Engineer: A tryptophan near the start of the target's chain stands out in this site, among many aliphatic side chains. The target is an arylesterase from Gammaproteobacteria.

Its sequence is: MTQKEGWVNLLAIKIKQAALPYRIVNTSISGETTHGALARFSAIISAHQPTIIIIALGGNDGLRGMPLKAMKQNLASMIKSAQSANADVLLAGMQLPPNYGRTFTQKFSNSYQQLADEYNVALLPFLLKGMDQDLTLFQPDGIHPLNSAQPIILDNVWRHLLPLLTAPQ

The starting minibinder is: MSEEEKELDLLLRNWLEAKKRGFNRYLIIFSSDSDGDDGGEEEIPVPRPKSLEEARKQAKEYLRNRR

Backbone model:
């Protein structure tokens, strides 16, 4: 059983230390696609009425080679639903391993900037920035980060999340 | 007031306001790469100081460690 050392649990420490009025609900499911997340999105939004939603999804869509149009439509639906509920969105950009082909990987990654531009939401351009070239930070599959990488991921998220956490509203 | 004293005062005022409201804002995370939780919906505890004295101690420690 893994310890709860993921970056979401580390985020709780940052929010505590900064005295911000936020409670954190982690709705993450390992291996989830954008289709799966969209199917349960409205119920979660209704139950918690969030002020901010972080969407760090699409990696599994890309790893499975699913159509990018479908992934983008699912993400767009989630973004629009969040905005209709008056929540701010932080969209976390993803990249695929280079062996998935240059054209597909470039279109995959570009999808996040395109969505952020279209819907005017905050964008973390690449969730794994600063660690993607260091295989010692990944599990043997070269895809899933180790616990030692979680503070790096947290710092990436915090840098883009903090303006939303401190905005007037 | 010094800049450090102003920052401490802001942190304490923020904590007091958040406590008055009951820490009532929600941040929700949808991620497929988070460790350890397969339940699909879990509130992550954010332990809070229970008194002004604890809040001041925590704020001073935070400001000291940030350097």
């Amino acid at each position: 059983m893994t310890q709860k050392e993921g970056w979401v649990n580390l985020l709780a420490i940052k929010i505590k230390q900064a005295a911000l009025p936020y409670r954190i609900v982690n709705t993450s499911i390992s291996g989830e696609t954008t289709h799966g997340a969209l199917a349960r999105f409205s119920a979660i939004i209704s139950a918690h009425q969030p002020t901010i939603i972080i969407i760090a999804l699409g990696g599994n869509d890309g790893l499975r080679g699913m159509p990018l149009k479908a992934m983008k439509q699912n993400l767009a639906s989630m973004i629009k639903s969040a905005q209709s509920a008056n929540a701010d969105v932080l969209l976390a950009g993803m990249q695929l391993p280079p062996n998935y082909g240059r054209t597909f990987t470039q279109k995959f990654s570009n999808s996040y900037q395109q969505l952020a531009d279209e819907y005017n939401v905050a964008l973390l351009p690449f969730l794994l920035k600063g660690m993607d070239q260091d295989l010692t930070l990944f599990q043997p599959d070269g895809i899933h980060p180790l616990n030692s990488a979680q503070p790096i991921i947290l710092d990436n998220v915090w840098r883009h999340l903090l303006p939303l956490l401190t905005a007037p509203q | 007031m010094s800049e450090e004293e102003k920052e401490l005062d802001l942190l304490l005022r923020n904590w007091l306001e958040a406590k008055k409201r009951g820490f009532n804002r929600y941040l929700i995370i949808f991620s497929s790469d988070s460790d350890g939780d397969d339940g699909g919906e879990e509130e992550i505890p954010v332990p809070r100081p229970k008194s002004l004295e604890e809040a001041r101690k925590q704020a001073k420690e935070y400001l000291r460690n940030r350097r």

How do they meet?

Analyst: Nothing here is measured, and all structures and effects on binding are computed predictions. The binder's strand, Tyr26 to Phe30, makes backbone hydrogen bonds with two target segments, Arg23 to Thr27 and Thr51 to Ala56. Binder Ile29 rests against that tryptophan, Trp7, while the binder's loops and helices add contacts nearby. Each step edits the template, meaning the best design so far.

Engineer: What do Phe23Gln and Glu42Gly do together?

Analyst: They are predicted to weaken binding. Both sit in binder loops. Phe23 lies against target Pro21 and hydrogen-bonds through its backbone to target Arg23, whereas glutamine only leans on Arg23. Gly42 keeps the backbone bond to target Asn26 but loses the salt bridge to Lys4. Either loss could matter, and neither edit is kept.

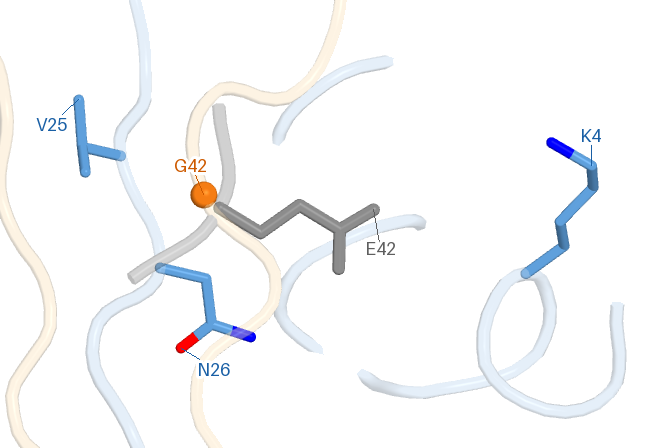
Glu42Gly beside target Lys4 and Asn26, with the old side chain in gray, the new residue in orange and target residues in blue. The close-ups each come from a single predicted structure, whose polar contacts are dashed; the discussion ignores those that don't recur across predictions.

Engineer: What about Ile28Val with Ser32Glu?

Analyst: The pair is predicted to strengthen binding. On the strand, the smaller Val28 keeps its backbone bonds and touches target Pro50, but gives up target Thr27, Ile44 and His48. In the following loop, binder Glu32 retains serine's hydrogen bond to target Asn60 and also reaches the backbone of Gly58, Gly59 and Asn60. Backbone amides generally suit a carboxylate, though target Asp61 puts a like charge nearby. This step cannot divide the credit, and both edits enter the template.

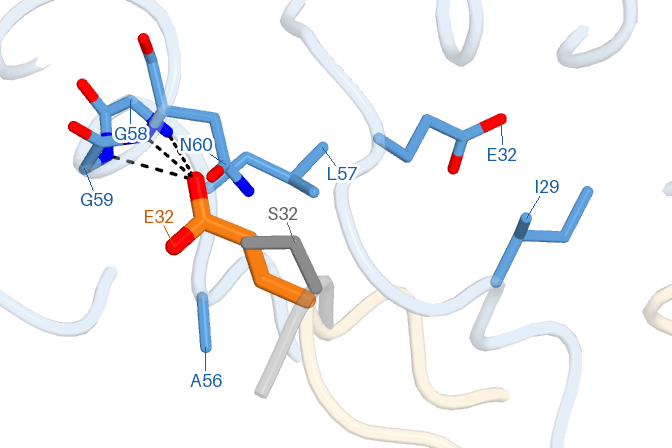
Ser32Glu with target Leu57, Gly58, Gly59 and Asn60.

Engineer: And Glu41Asp?

Analyst: It is predicted to stabilize the complex. This binder loop residue keeps its hydrogen bond to target His48, while its packing shifts from His48 to Thr27. The shorter acid may hold the same polar partner with less flexibility to lose. Asp41 is carried forward.

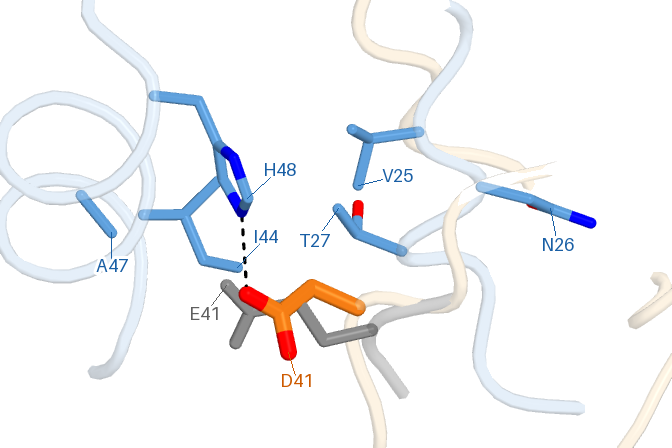
Glu41Asp among target Thr27, Ile44 and His48.

Engineer: How does Tyr26Lys fare?

Analyst: Predicted binding is about the same. On the binder's strand, tyrosine hydrogen-bonds to target Arg23 and lies against Arg23, Val25, His48 and Pro50. Lysine loses that bond and the Pro50 contact, and brings a positive charge near Arg23. It preserves the other packing and the backbone pairing, so its long hydrocarbon stem may stand in for the ring. The template keeps tyrosine.

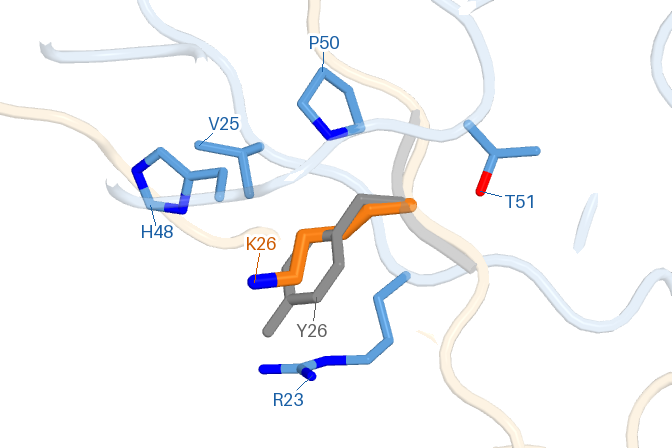
Tyr26Lys near target Arg23, Val25, His48 and Pro50.

Engineer: What comes of Asn14Thr plus Arg48Lys?

Analyst: The predicted effect is neutral. In the binder's first helix, Thr14 still touches target Pro21 but lacks asparagine's hydrogen bond to the backbone of target Leu165. In a binder loop, Lys48 reaches Pro21, whereas arginine has no steady partner. The loss and gain may offset each other, and the template stays as it is.

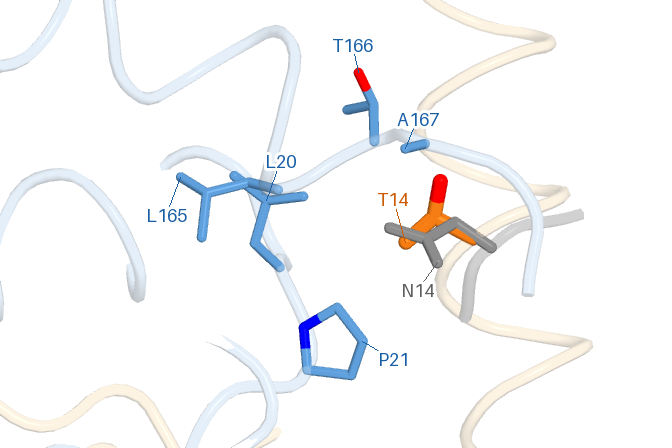
Asn14Thr beside target Pro21 and Leu165.

Engineer: And Ser2Thr with Ile44Val?

Analyst: Together they are predicted to diminish binding sharply. Binder position 2 has no lasting contact either way. Binder Ile44, in a loop, nestles against target Val8, Ala12, Ile24 and Asn26 and pairs with the Ile24 backbone. Valine instead meets Ala12, Ile13 and Lys16, without that pairing. This suggests that the loop slips when the side chain shrinks, although the valine is not tested alone. Both edits are dropped.

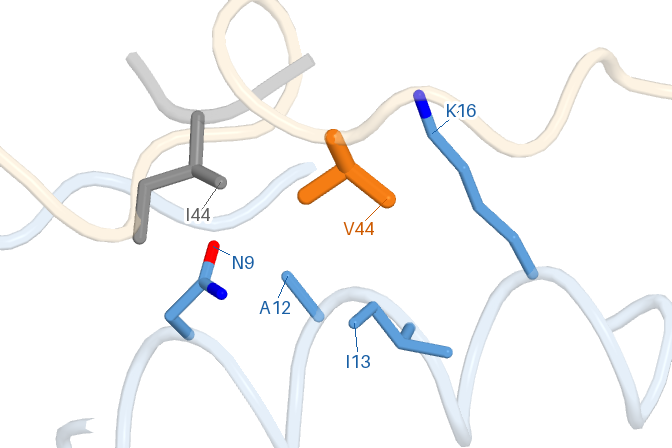
Ile44Val near target Ala12, Ile13 and Lys16, with the old binder laid onto the new pose.

Engineer: What does Glu42Leu do?

Analyst: It is predicted to destabilize the complex severely. In the template, this loop residue makes only a backbone bond to target Asn26, which leucine keeps, so its own contacts do not explain the result. Elsewhere, binder Leu10, Asn14 and Leu27 lose packing with target Thr166, Pro21 and Ile24, respectively, hinting at a wider shift. Glutamate stays.

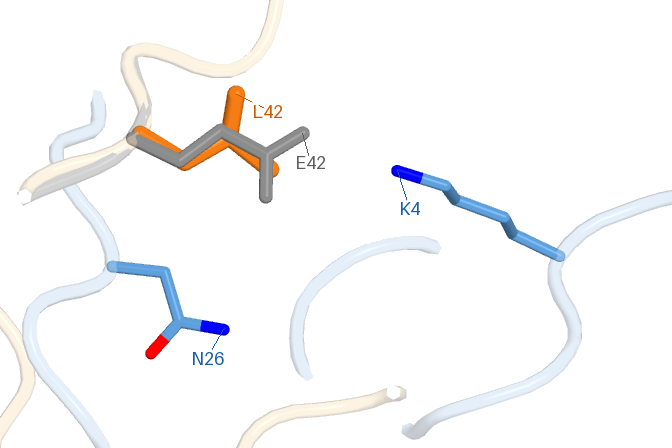
Glu42Leu with target Lys4 and Asn26.

Engineer: How about Asp38Ser?

Analyst: Binding is predicted to hold level. The aspartate sits in a binder loop with no steady partner, and serine adds a hydrogen bond to the backbone of target Ser28. An exposed bond may gain little because it replaces one to water. The edit is not adopted.

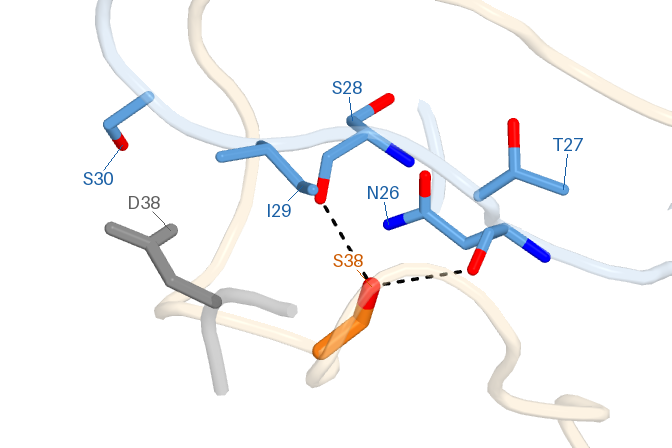
Asp38Ser alongside target Thr27, Ser28 and Ile29.

Engineer: What happens with Gly36Leu and Ile44Val?

Analyst: The predicted effect is strongly negative. The variant cannot be placed reliably on the target, so its contacts are unknown. Binder Gly36 has no steady contact in the template, but glycine may allow a loop shape that leucine resists. Ile44Val now appears in two large setbacks, which casts suspicion on it without isolating it. The template is unchanged.

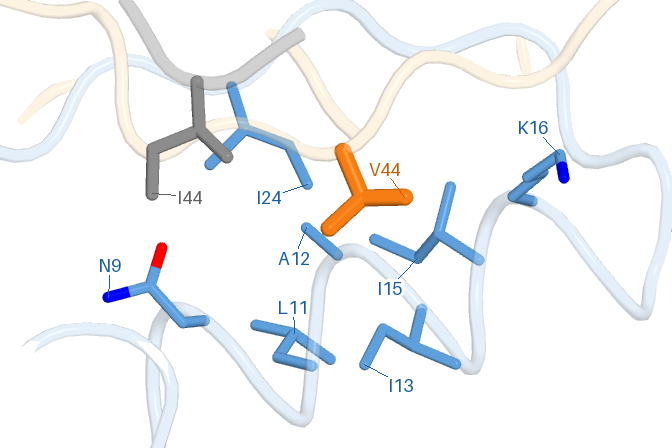
Ile44Val near target Ala12, Lys16 and Ile24, with the variant laid onto the earlier design's pose.

Engineer: And Val28Ile?

Analyst: This reversal leaves predicted binding essentially unchanged. Isoleucine regains contact with target Ile44 and His48, while keeping Pro50 and the backbone bonds to Ile52 and Ile54. Both side chains are beta-branched and suit a strand, which may matter more than the extra packing. Valine remains.

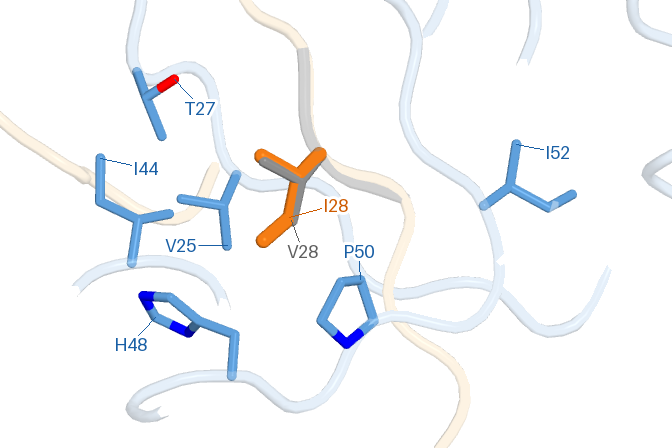
Val28Ile among target Ile44, His48, Pro50 and Ile52.

Engineer: What about Tyr26Lys combined with Asp33Glu?

Analyst: No clear change in binding is predicted. Binder Lys26 again preserves the strand pairing and packs against target Arg23 and His48, here also bonding to the His48 backbone. In the loop, binder Asp33 only grazes target Ser28 and Ser30, and glutamate adds equally faint contact with His144 and Pro145. Neither edit is kept.

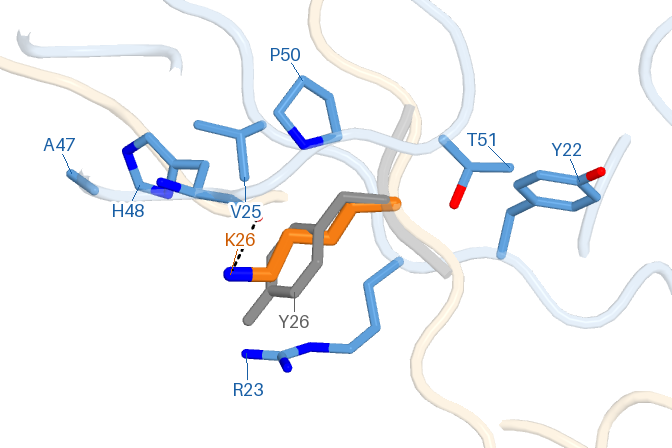
Tyr26Lys beside target Arg23, His48 and Thr51.

Engineer: How does Leu11Ala turn out?

Analyst: It is predicted to weaken binding greatly. Leucine reaches from the binder's first helix to target Leu20, whereas alanine merely brushes Ala18 and Ala19. Binder Asn14 and Gln58 also lose their hydrogen bonds to the target backbone. The leucine plausibly acts as a hydrophobic anchor that positions the helices, and it stays.

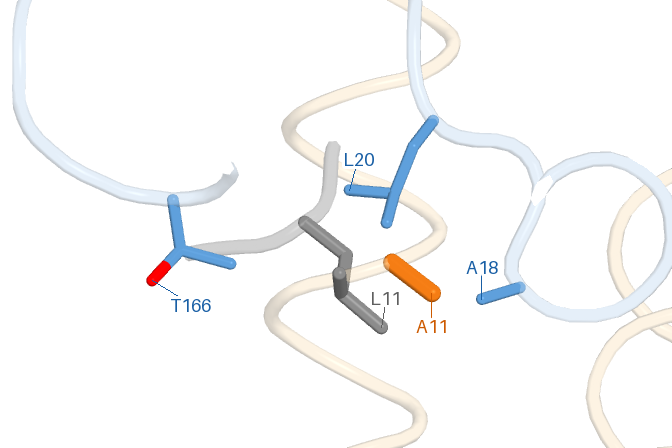
Leu11Ala with target Ala18, Leu20 and Thr166.

Engineer: And Glu32Ser?

Analyst: The complex is predicted to be about as stable as before. Serine gives up the side-chain bonds to the target backbone from Gly58 to Asn60, keeps a hydrogen bond to Asn60, and pairs its backbone with Ala56 instead of Gly31. Undoing either Ile28Val or Ser32Glu alone thus makes little difference, so their joint gain cannot be assigned to one. The template retains glutamate.

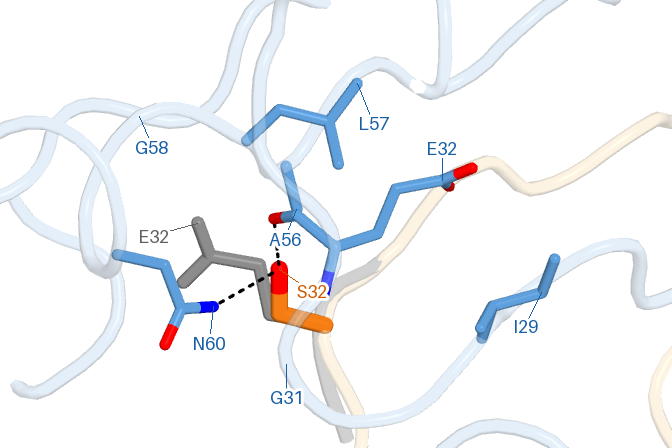
Glu32Ser near target Gly31, Ala56 and Asn60.

Engineer: What does Glu32Asp do there?

Analyst: Its predicted effect is neutral too. The shorter acid still reaches the target backbone from Gly58 to Asn60, and no longer sits close to the charge of Asp61. All three residues seen at this binder position hydrogen-bond to target Asn60, which may explain the tolerance. Glutamate again stays.

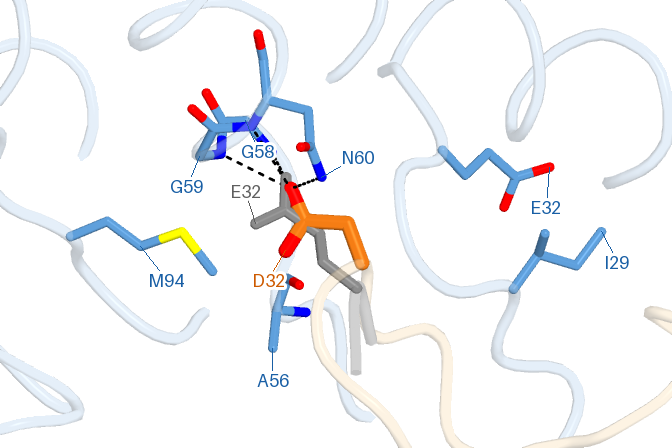
Glu32Asp with target Ala56, Gly58, Gly59 and Asn60.

Engineer: How about Ser34Asn?

Analyst: Predicted binding hardly moves. This binder loop residue keeps its backbone hydrogen bond to target Ser30, and asparagine adds packing and a hydrogen bond at Ser28. As with Asp38Ser, an extra bond to that backbone brings no evident benefit, and the edit is left out.

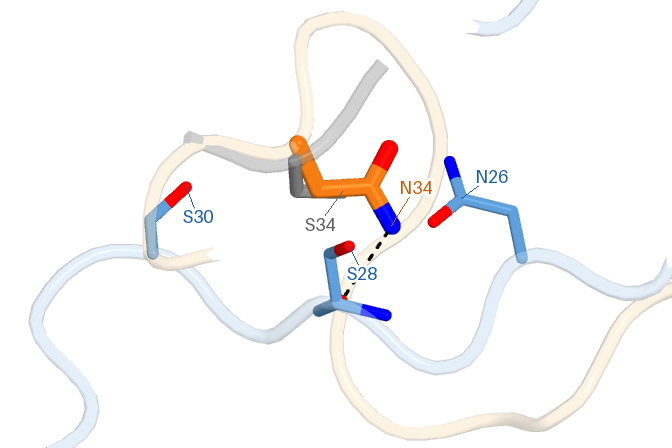
Ser34Asn beside target Asn26, Ser28 and Ser30.

Engineer: And Tyr26Glu?

Analyst: It is predicted to destabilize the complex drastically. No trustworthy pose emerges to compare with tyrosine's contacts. An acid might look like a good partner for target Arg23, yet lysine is tolerated here and glutamate is not, so simple charge pairing does not account for it. Perhaps the position needs the nonpolar surface of a ring or a long stem. Tyrosine is retained.

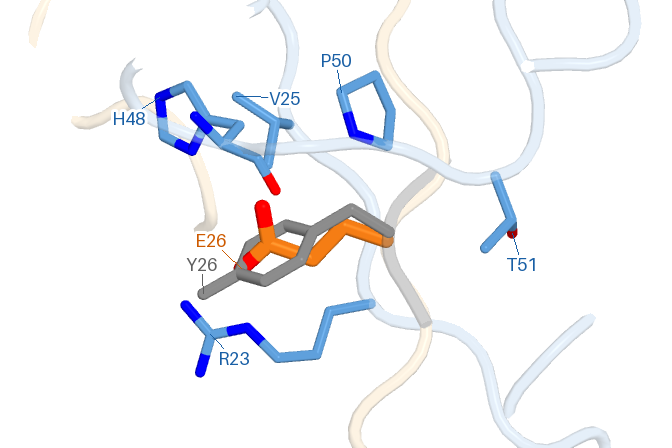
Tyr26Glu among target Arg23, Val25, His48 and Pro50.

Engineer: What comes of Asp33Glu with Gln58Ser?

Analyst: They are predicted to diminish binding substantially. Binder Glu33, like aspartate, only skims the target. In the binder's second helix, Gln58 hydrogen-bonds to the backbone of target Lys16, while the shorter serine scarcely reaches Lys16 and Gln17. Because Asp33Glu is tolerated alongside Tyr26Lys, the lost glutamine is the likelier cause, though that is an inference. Both edits are discarded.

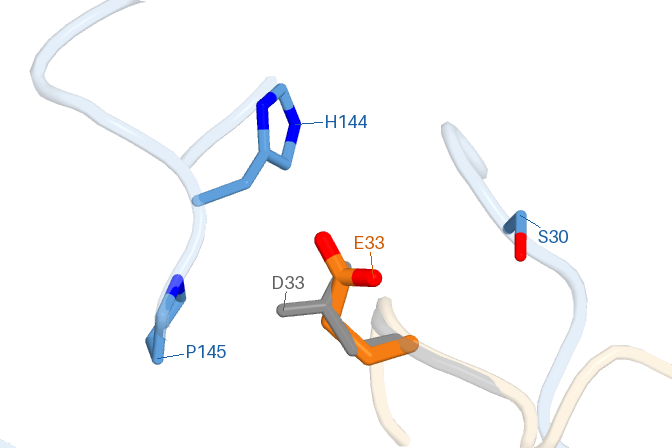
Asp33Glu near target Ser30, His144 and Pro145.

Engineer: What about Asp38Gly?

Analyst: Binding is predicted to stay much the same. Neither residue holds a contact with the target. With aspartate, serine and glycine faring alike, this binder loop position seems to ask little of its side chain. The template keeps aspartate.

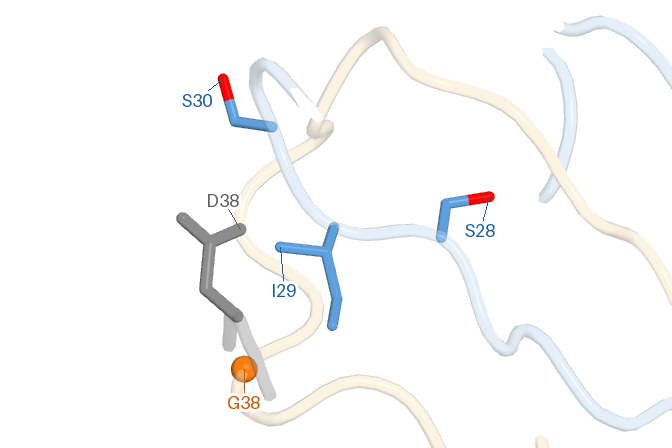
Asp38Gly alongside target Ser28, Ile29 and Ser30.

Engineer: Which design comes out best overall?

Analyst: The one carrying Ile28Val, Ser32Glu and Glu41Asp. Together these are predicted to boost binding greatly over the start, and the interface is modelled with confidence.

Its sequence is: MSEEEKELDLLLRNWLEAKKRGFNRYLVIFSEDSDGDDGGDEEIPVPRPKSLEEARKQAKEYLRNRR

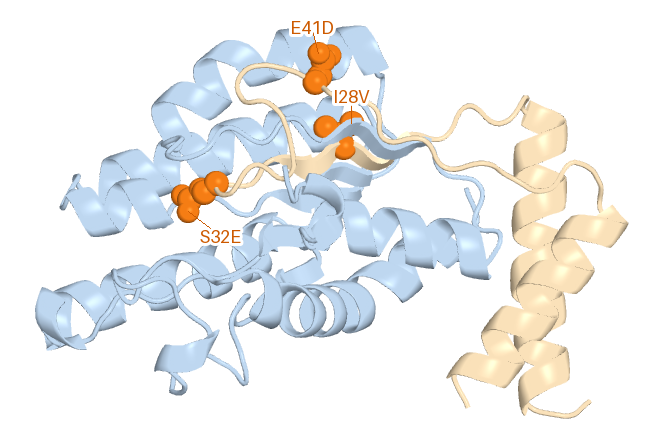
The whole final complex, with the target in pale blue, the binder in pale orange and the side chains that differ from the start as orange spheres.

Engineer: So what does this target want from a binder?

Analyst: The predictions favor a strand that pairs with both target segments and presents nonpolar side chains. Binder Leu27, Ile29 and Phe30 meet hydrophobic target residues such as Ile52, Trp7 and Phe41, though no step tests them. On that strand, position 28 accepts valine or isoleucine, and position 26 accepts tyrosine or lysine but not glutamate.

Around the strand, they favor leucine at binder position 11, aspartate over glutamate at 41, and glutamate over leucine at 42. Isoleucine at 44 and glutamine at 58 also look worth keeping, on the weaker evidence of paired edits. Position 32 suits a polar side chain that can bond to target Asn60, while extra hydrogen bonds from binder positions 34 and 38 bring no predicted gain. Above all, the predictions argue against trimming the side chains that reach the target from Val8 to Leu20.